Side-chain changes in a minibinder against an ArsR-type protein

A phenylalanine on one of the target's helices offered its ring to the binder, amid a nonpolar surface of leucines and alanines bordered by polar and charged residues. The target was an HTH ArsR-type domain-containing protein from Bacteroidota, and the starting design was an 89-residue minibinder that met it mainly through its first helix. All structures and binding effects described here were computed, not measured.

Target sequence: MVHTASFNNSIGFDEDLKIASSILRALAHPLRFKILNFINENDSVNVYSIYSVLNLDQSITSQQLRILREAGVVYTKRKGKEIFYSLQISQLKKIAEILSYFEKT

Starting binder: DKKDNLLFKIRALVYSLMFDLKKLKNEGKIKSDPAKEFVSSFSLDDVIESFKELIKDFEKKYGKNMNEEMKKQYESMKRMLEELEKMKQ

Here is the predicted structure of the unmutated complex.
Amino acid sequence: MVHTASFNNSIGFDEDLKIASSILRALAHPLRFKILNFINENDSVNVYSIYSVLNLDQSITSQQLRILREAGVVYTKRKGKEIFYSLQISQLKKIAEILSYFEKT
Amino acid sequence: DKKDNLLFKIRALVYSLMFDLKKLKNEGKIKSDPAKEFVSSFSLDDVIESFKELIKDFEKKYGKNMNEEMKKQYESMKRMLEELEKMKQ
């Protein structure tokens, strides 16, 4: 299968694993997808809305959002004293293309 | 809508990739110690539970409205779950 063969290719394996690990470290976490879905449903939300509606610890929520922002899958806008999070659709589409490549190769 | 489908697609692809890495490790095909350690950092039990949730959400999202491509994806995810459970031993 092309999918299995791409990861059995010894020449490209370490580089593919580096790309895969970056994506997995950012996204292979159920809580982070729960947060991403909440942001998607509300277009733009502050941290309070995320942890209060999802019933999460504030510190844990902020940590997850930092990981997502550093991966470029969310972006922030300041409105007064508050910071609002929105999905970075262009990066999410790029990630989907990269992951689809791994599946086919 | 379309953003919901994109996030769901990414989730399915992420866990398909995790399956591939677990399978390669189980087959002894990951040679570098940092790569072995990285794959091991994802608990097999957590990956299995995440696949169960993904399959359940797939059924909920598409249910009776699965076309042939969706049915193939669904069957593939179920096979991956079965293989993961065999890796627990």

Each candidate was made from, and compared with, the parent sequence, meaning the best design up to that point. Residues belong to the binder unless marked as the target's.

The model suggested that S16->N/L17->F left affinity far lower than before. Position 16 made no steady contact in either form. F17 kept the leucine's contacts with target F7, A20 and L24 and added target F102, but D20 lost its hydrogen bond to target H3. The ring may have been too bulky for this spot.

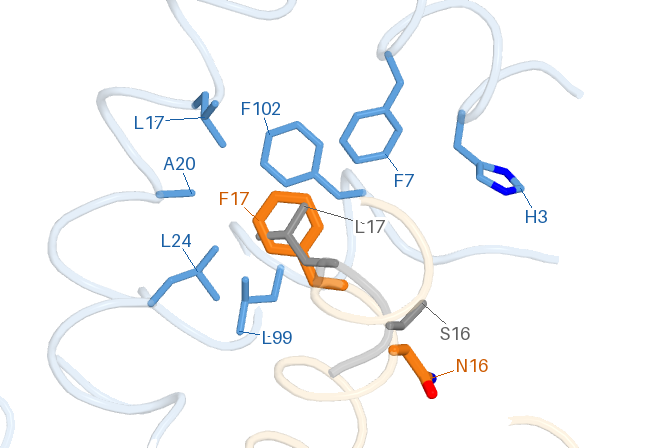
L17->F and S16->N near target F7, A20, L24 and F102, with old side chains gray, new ones orange and target residues blue. Only one of the repeated predictions is pictured each time, with dashes for its possible hydrogen bonds; the text follows the consensus of the predictions, so the two can differ.

Carrying L13->Y/I30->V, the binder was greatly impaired in predicted binding. L13 had rested against target L99, S100 and E103, while I30 sat in a loop without steady contact. The candidate could not be placed reliably, so crowding by the tyrosine was only a possible cause.

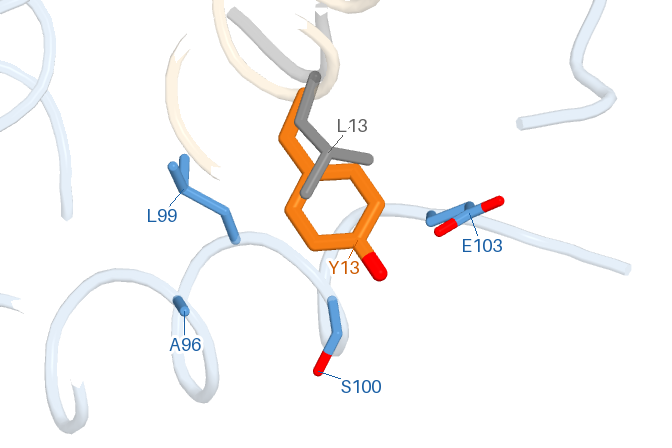
L13->Y beside target A96, L99, S100 and E103.

With L13->F/D20->N, the modelled complex seemed much more loosely bound. F13 retained only target L99, N20 lost the aspartate's hydrogen bond to target H3, and the binder shifted on the target. Either an awkward ring or the missing bond could have contributed.

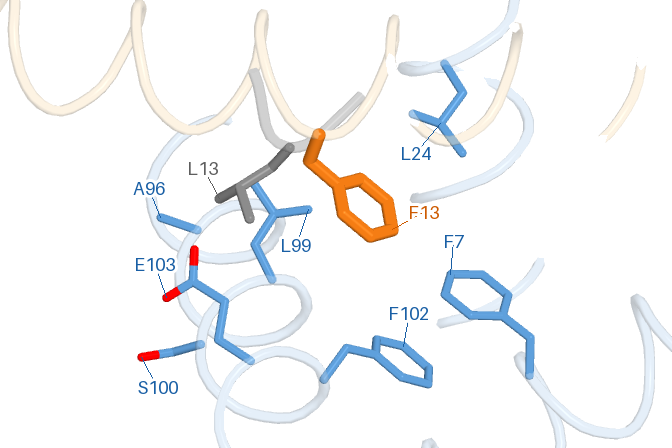
L13->F among target A96, L99, S100 and E103.

After M18->S/D20->N, the computed affinity was far lower. M18 had packed against target L24 and A28, which the short serine hardly reached, and N20 gave up target H3 for a glancing touch on target E103. The first helix thus lost both nonpolar packing and a hydrogen bond.

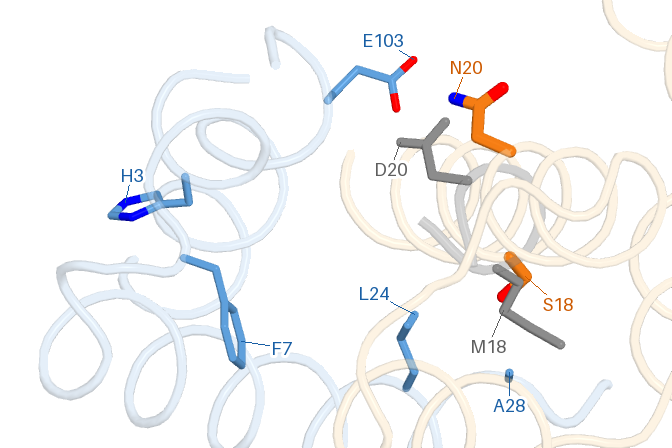
D20->N and M18->S with target H3, L24, A28 and E103.

L7->T/L13->M appeared to impair predicted binding severely. L7 had lain against target L36, N37, N40 and L92, a span that the shorter threonine would probably struggle to cover. No dependable pose emerged to show what either new side chain did.

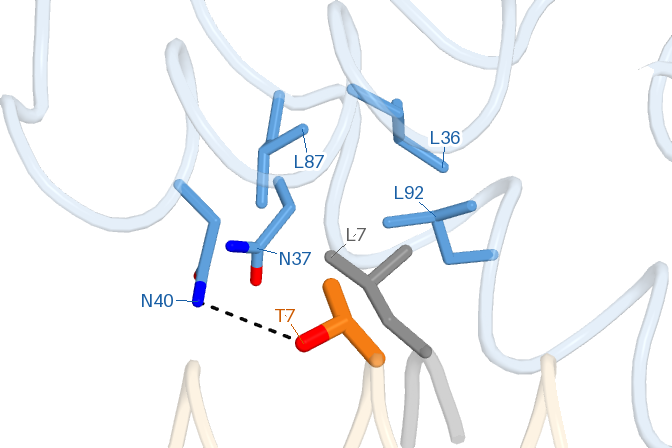
L7->T facing target L36, N37, N40 and L92.

The computed effect of K3->T/D20->K/P34->D on binding was strongly favorable. T3 gave up a salt bridge with target D43 but lay against target N40 and I89. K20 left target H3, reached target F7, and hydrogen-bonded to target T105 and the backbone of target F102. Lysine plausibly suited this end of a target helix, where backbone carbonyls are free to accept hydrogen bonds. In the binder's second helix, D34 formed a salt bridge with target R25, where proline had made no steady contact. The individual shares could not be separated, and all three changes entered the parent sequence.

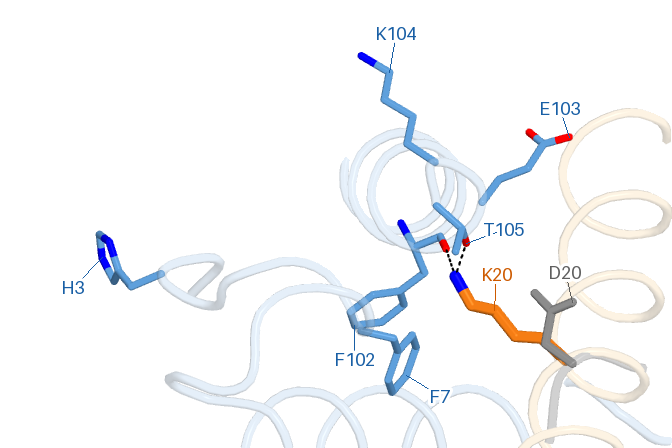
D20->K with target H3, F7, F102 and T105.

According to the model, T3->L/M18->W/D34->E left affinity much lower. L3 kept the threonine's partners, but W18 lost the methionine's hold on target L24 and A28. E34 touched target K18 instead of pairing with target R25, so keeping the charge had not been enough to keep the salt bridge.

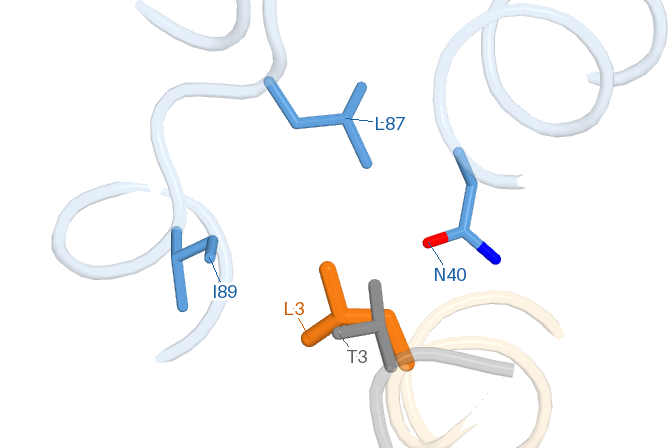
T3->L near target N40, L87 and I89.

Carrying I10->L/K20->D, the binder was predicted to bind less well than the parent sequence. L10 stayed on target F33 and A96 and exchanged target L92 for target L27 and I95. D20 regained the bond to target H3 but lost the lysine's hydrogen bonds and brought a negative charge close to target E103, a likely source of the decline.

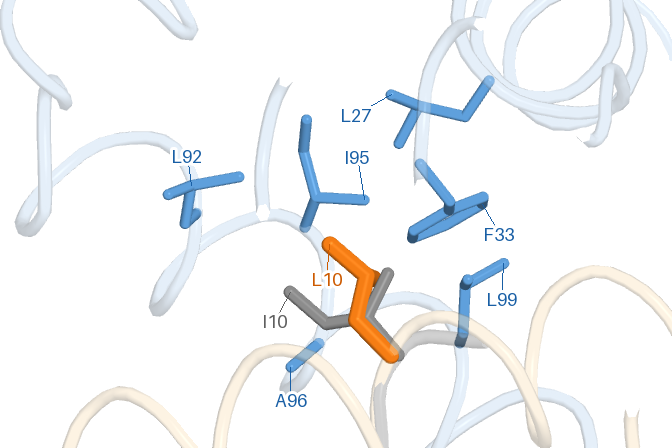
I10->L among target L27, F33, L92, I95 and A96.

With I10->M/L13->T, the complex seemed far more loosely bound in the model. M10 added target I95 and L99 to the isoleucine's contacts, while T13 lost target S100 and K20 lost its hydrogen bond to target T105. Threonine's smaller nonpolar surface and weaker liking for helices may have outweighed the methionine's reach.

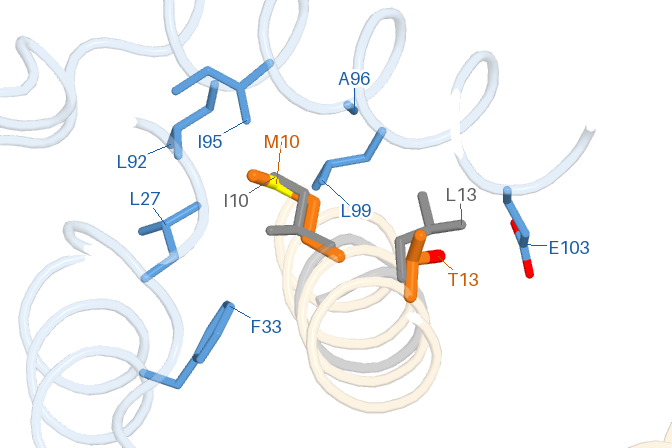
I10->M and L13->T with target F33, I95, L99 and E103.

After L17->Q/L24->N/K29->I, the expected affinity was about the same. Q17 kept only target L24 of the leucine's partners but hydrogen-bonded to target E103, as did S16. N24 lost target F7 and F13, and I29 lost the lysine's faint touch on target F13. New polar bonds may have offset the lost packing, and the parent sequence was retained.

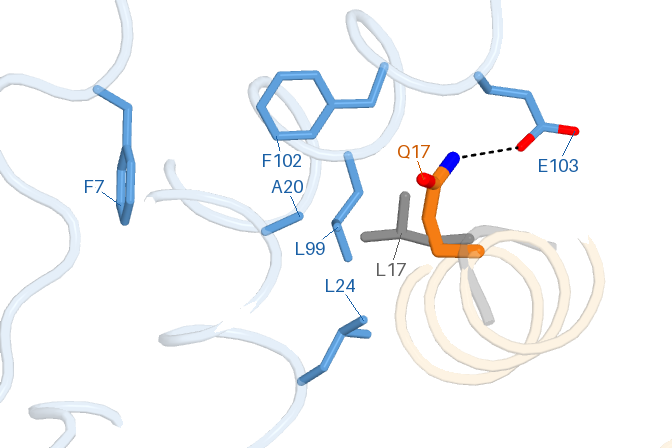
L17->Q near target F7, L24, F102 and E103.

D4->H/I10->P/L17->E appeared to weaken modelled binding greatly. D4 had hydrogen-bonded to target N40, and I10 and L17 had covered nonpolar surface. The candidate's placement was uncertain, but proline could have disrupted the first helix, and glutamate could have put a charge among hydrophobic groups.

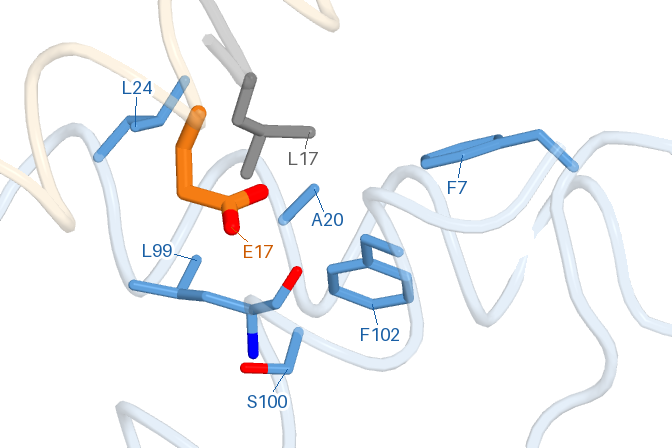
L17->E laid onto the parent's pose, near target F7, A20, L24 and F102.

For I10->E/L21->V, the predicted effect was strongly unfavorable. I10 had sat against target F33, L92 and A96, and L21 against target F7 and L24. No trustworthy pose was found, though the cost of burying a carboxylate at position 10 offered a reasonable explanation.

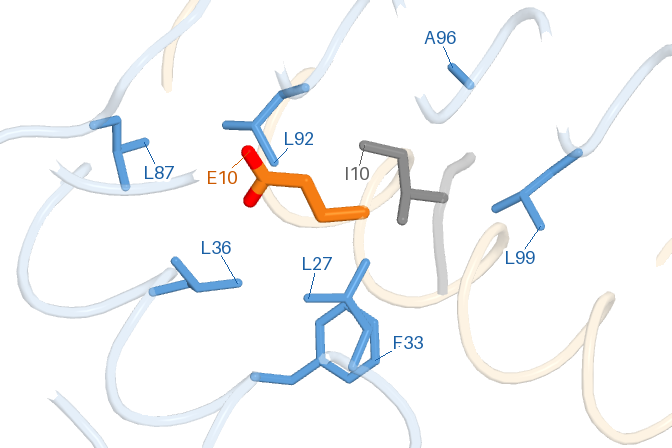
I10->E superimposed on the parent's pose, among target L27, F33, L92 and A96.

The model indicated that I10->L/L17->S left affinity higher than before. L10 again reached target L27 and I95 while keeping target F33 and A96. The small S17 gave up target F7 and A20 but still touched target L24 and F102. Nearby, S16 gained a hydrogen bond to target E103 and K20 settled against target F102, perhaps because serine left them room. Both changes joined the parent sequence. The result also suggested that K20->D had been the costly part of the earlier candidate containing L10.

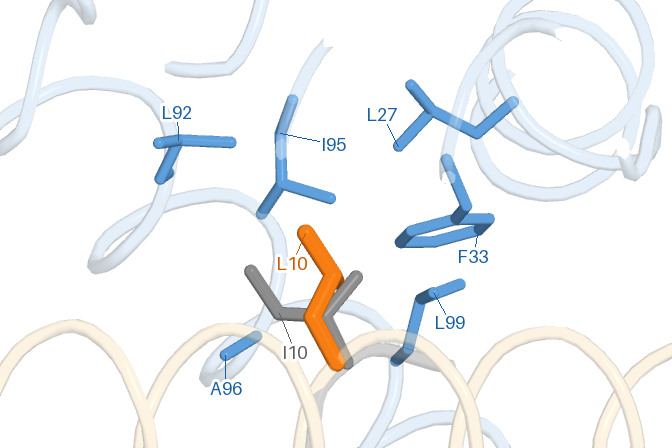
I10->L with target L27, F33, I95 and A96.

Carrying D4->S/S50->A, the binder was essentially unchanged in predicted binding. Serine preserved the aspartate's hydrogen bond to target N40, suggesting that no charge was needed there, and position 50 in the third helix made no steady contact either way. Neither change was kept.

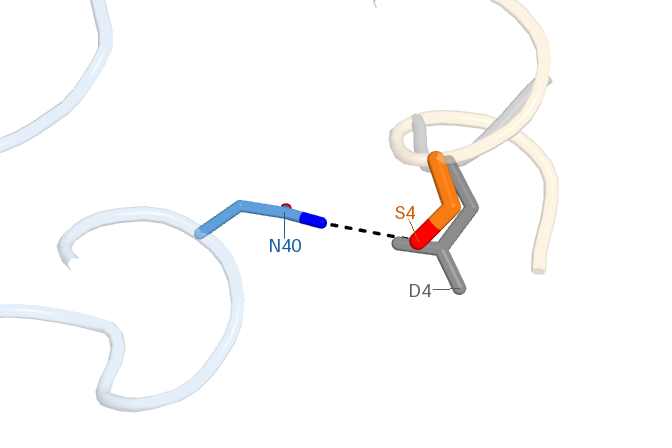
D4->S beside target N40.

With R11->E/S17->M/L54->S, the computed complex seemed much more loosely bound. E11 still lay on target F33 and M17 on target L24 and F102, while S54 merely grazed target P30. However, K20 and L21 both lost their packing against target F102. Methionine may have crowded that region, although the charge reversal or a destabilized third helix could also have mattered.

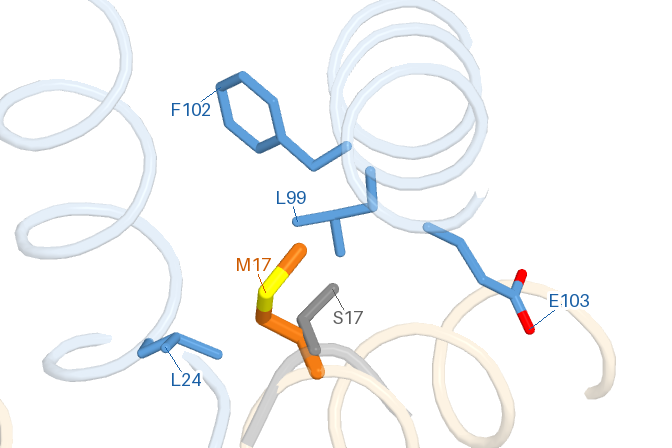
S17->M among target L24, L99, F102 and E103.

After E49->S/D57->E/E69->D, the predicted affinity stayed about where it was. These positions in the third and fourth helices had no steady contact with the target before or after, which fitted the neutral result. The changes were not carried forward.

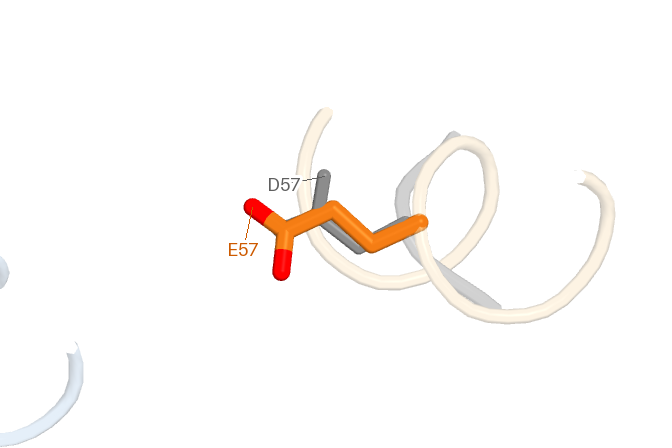
D57->E, with no target residue close enough to be drawn.

R11->M/L24->V appeared to impair computed binding sharply. M11 kept the contact with target F33 and V24 the one with target F13, so the local contacts did not explain the drop. Elsewhere, D34 lost its salt bridge with target R25 while K61 gained one with target E41, possibly a poor trade.

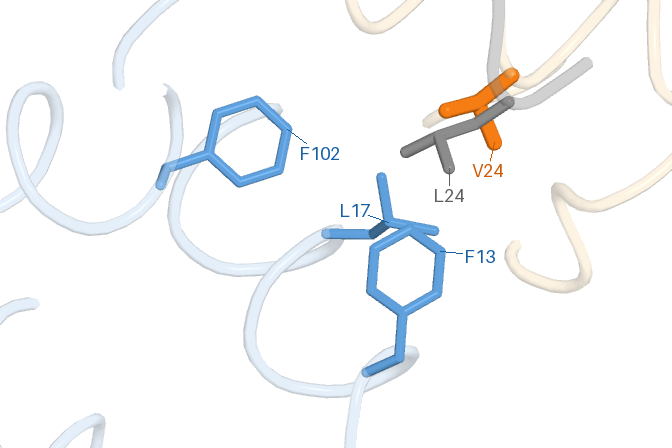
L24->V near target F13, L17 and F102.

The best design overall carried K3->T/I10->L/L17->S/D20->K/P34->D. It was predicted to bind far better than the starting design, and its interface was modelled with confidence.

Final binder: DKTDNLLFKLRALVYSSMFKLKKLKNEGKIKSDDAKEFVSSFSLDDVIESFKELIKDFEKKYGKNMNEEMKKQYESMKRMLEELEKMKQ

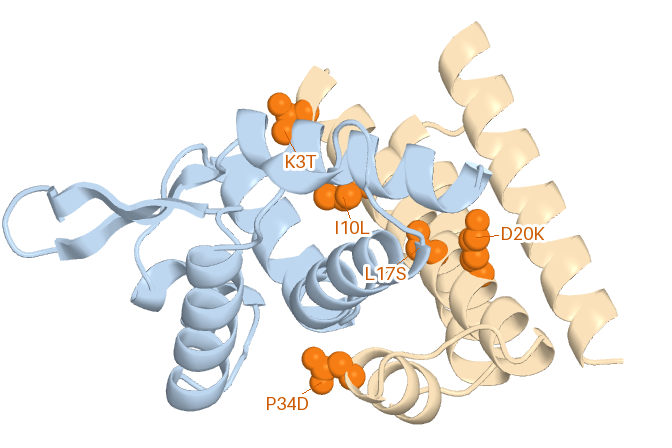
The whole final complex, with the target pale blue, the binder pale orange and the side chains that differ from the start as orange spheres.

For this target, the predictions favored a first helix with a largely aliphatic face: L7 against target N37 and N40, L10 and V14 against target L27 and F33, L13 against target A96 and L99, M18 on target A28, and L21 on target L24 and F102. F38 added packing from the second helix. Around that core, they favored a lysine at 20 for the backbone near the target's C-terminus, an aspartate at 34 for target R25, and hydrogen-bonding side chains at 4 and 16 for target N40 and E103, respectively. Position 17 accommodated an uncharged polar residue, with small serine in the best design.

The predictions disfavored candidates with aromatic rings at 13, 17 or 18, shortened side chains at 7, 13, 18 or 21, proline or glutamate at 10, aspartate or asparagine at 20, or a replacement for R11. Because changes always came in groups, these preferences remained inferences, best supported where a theme recurred: every candidate that replaced L13, or was modelled as losing the salt bridge to target R25, was predicted to bind much more weakly.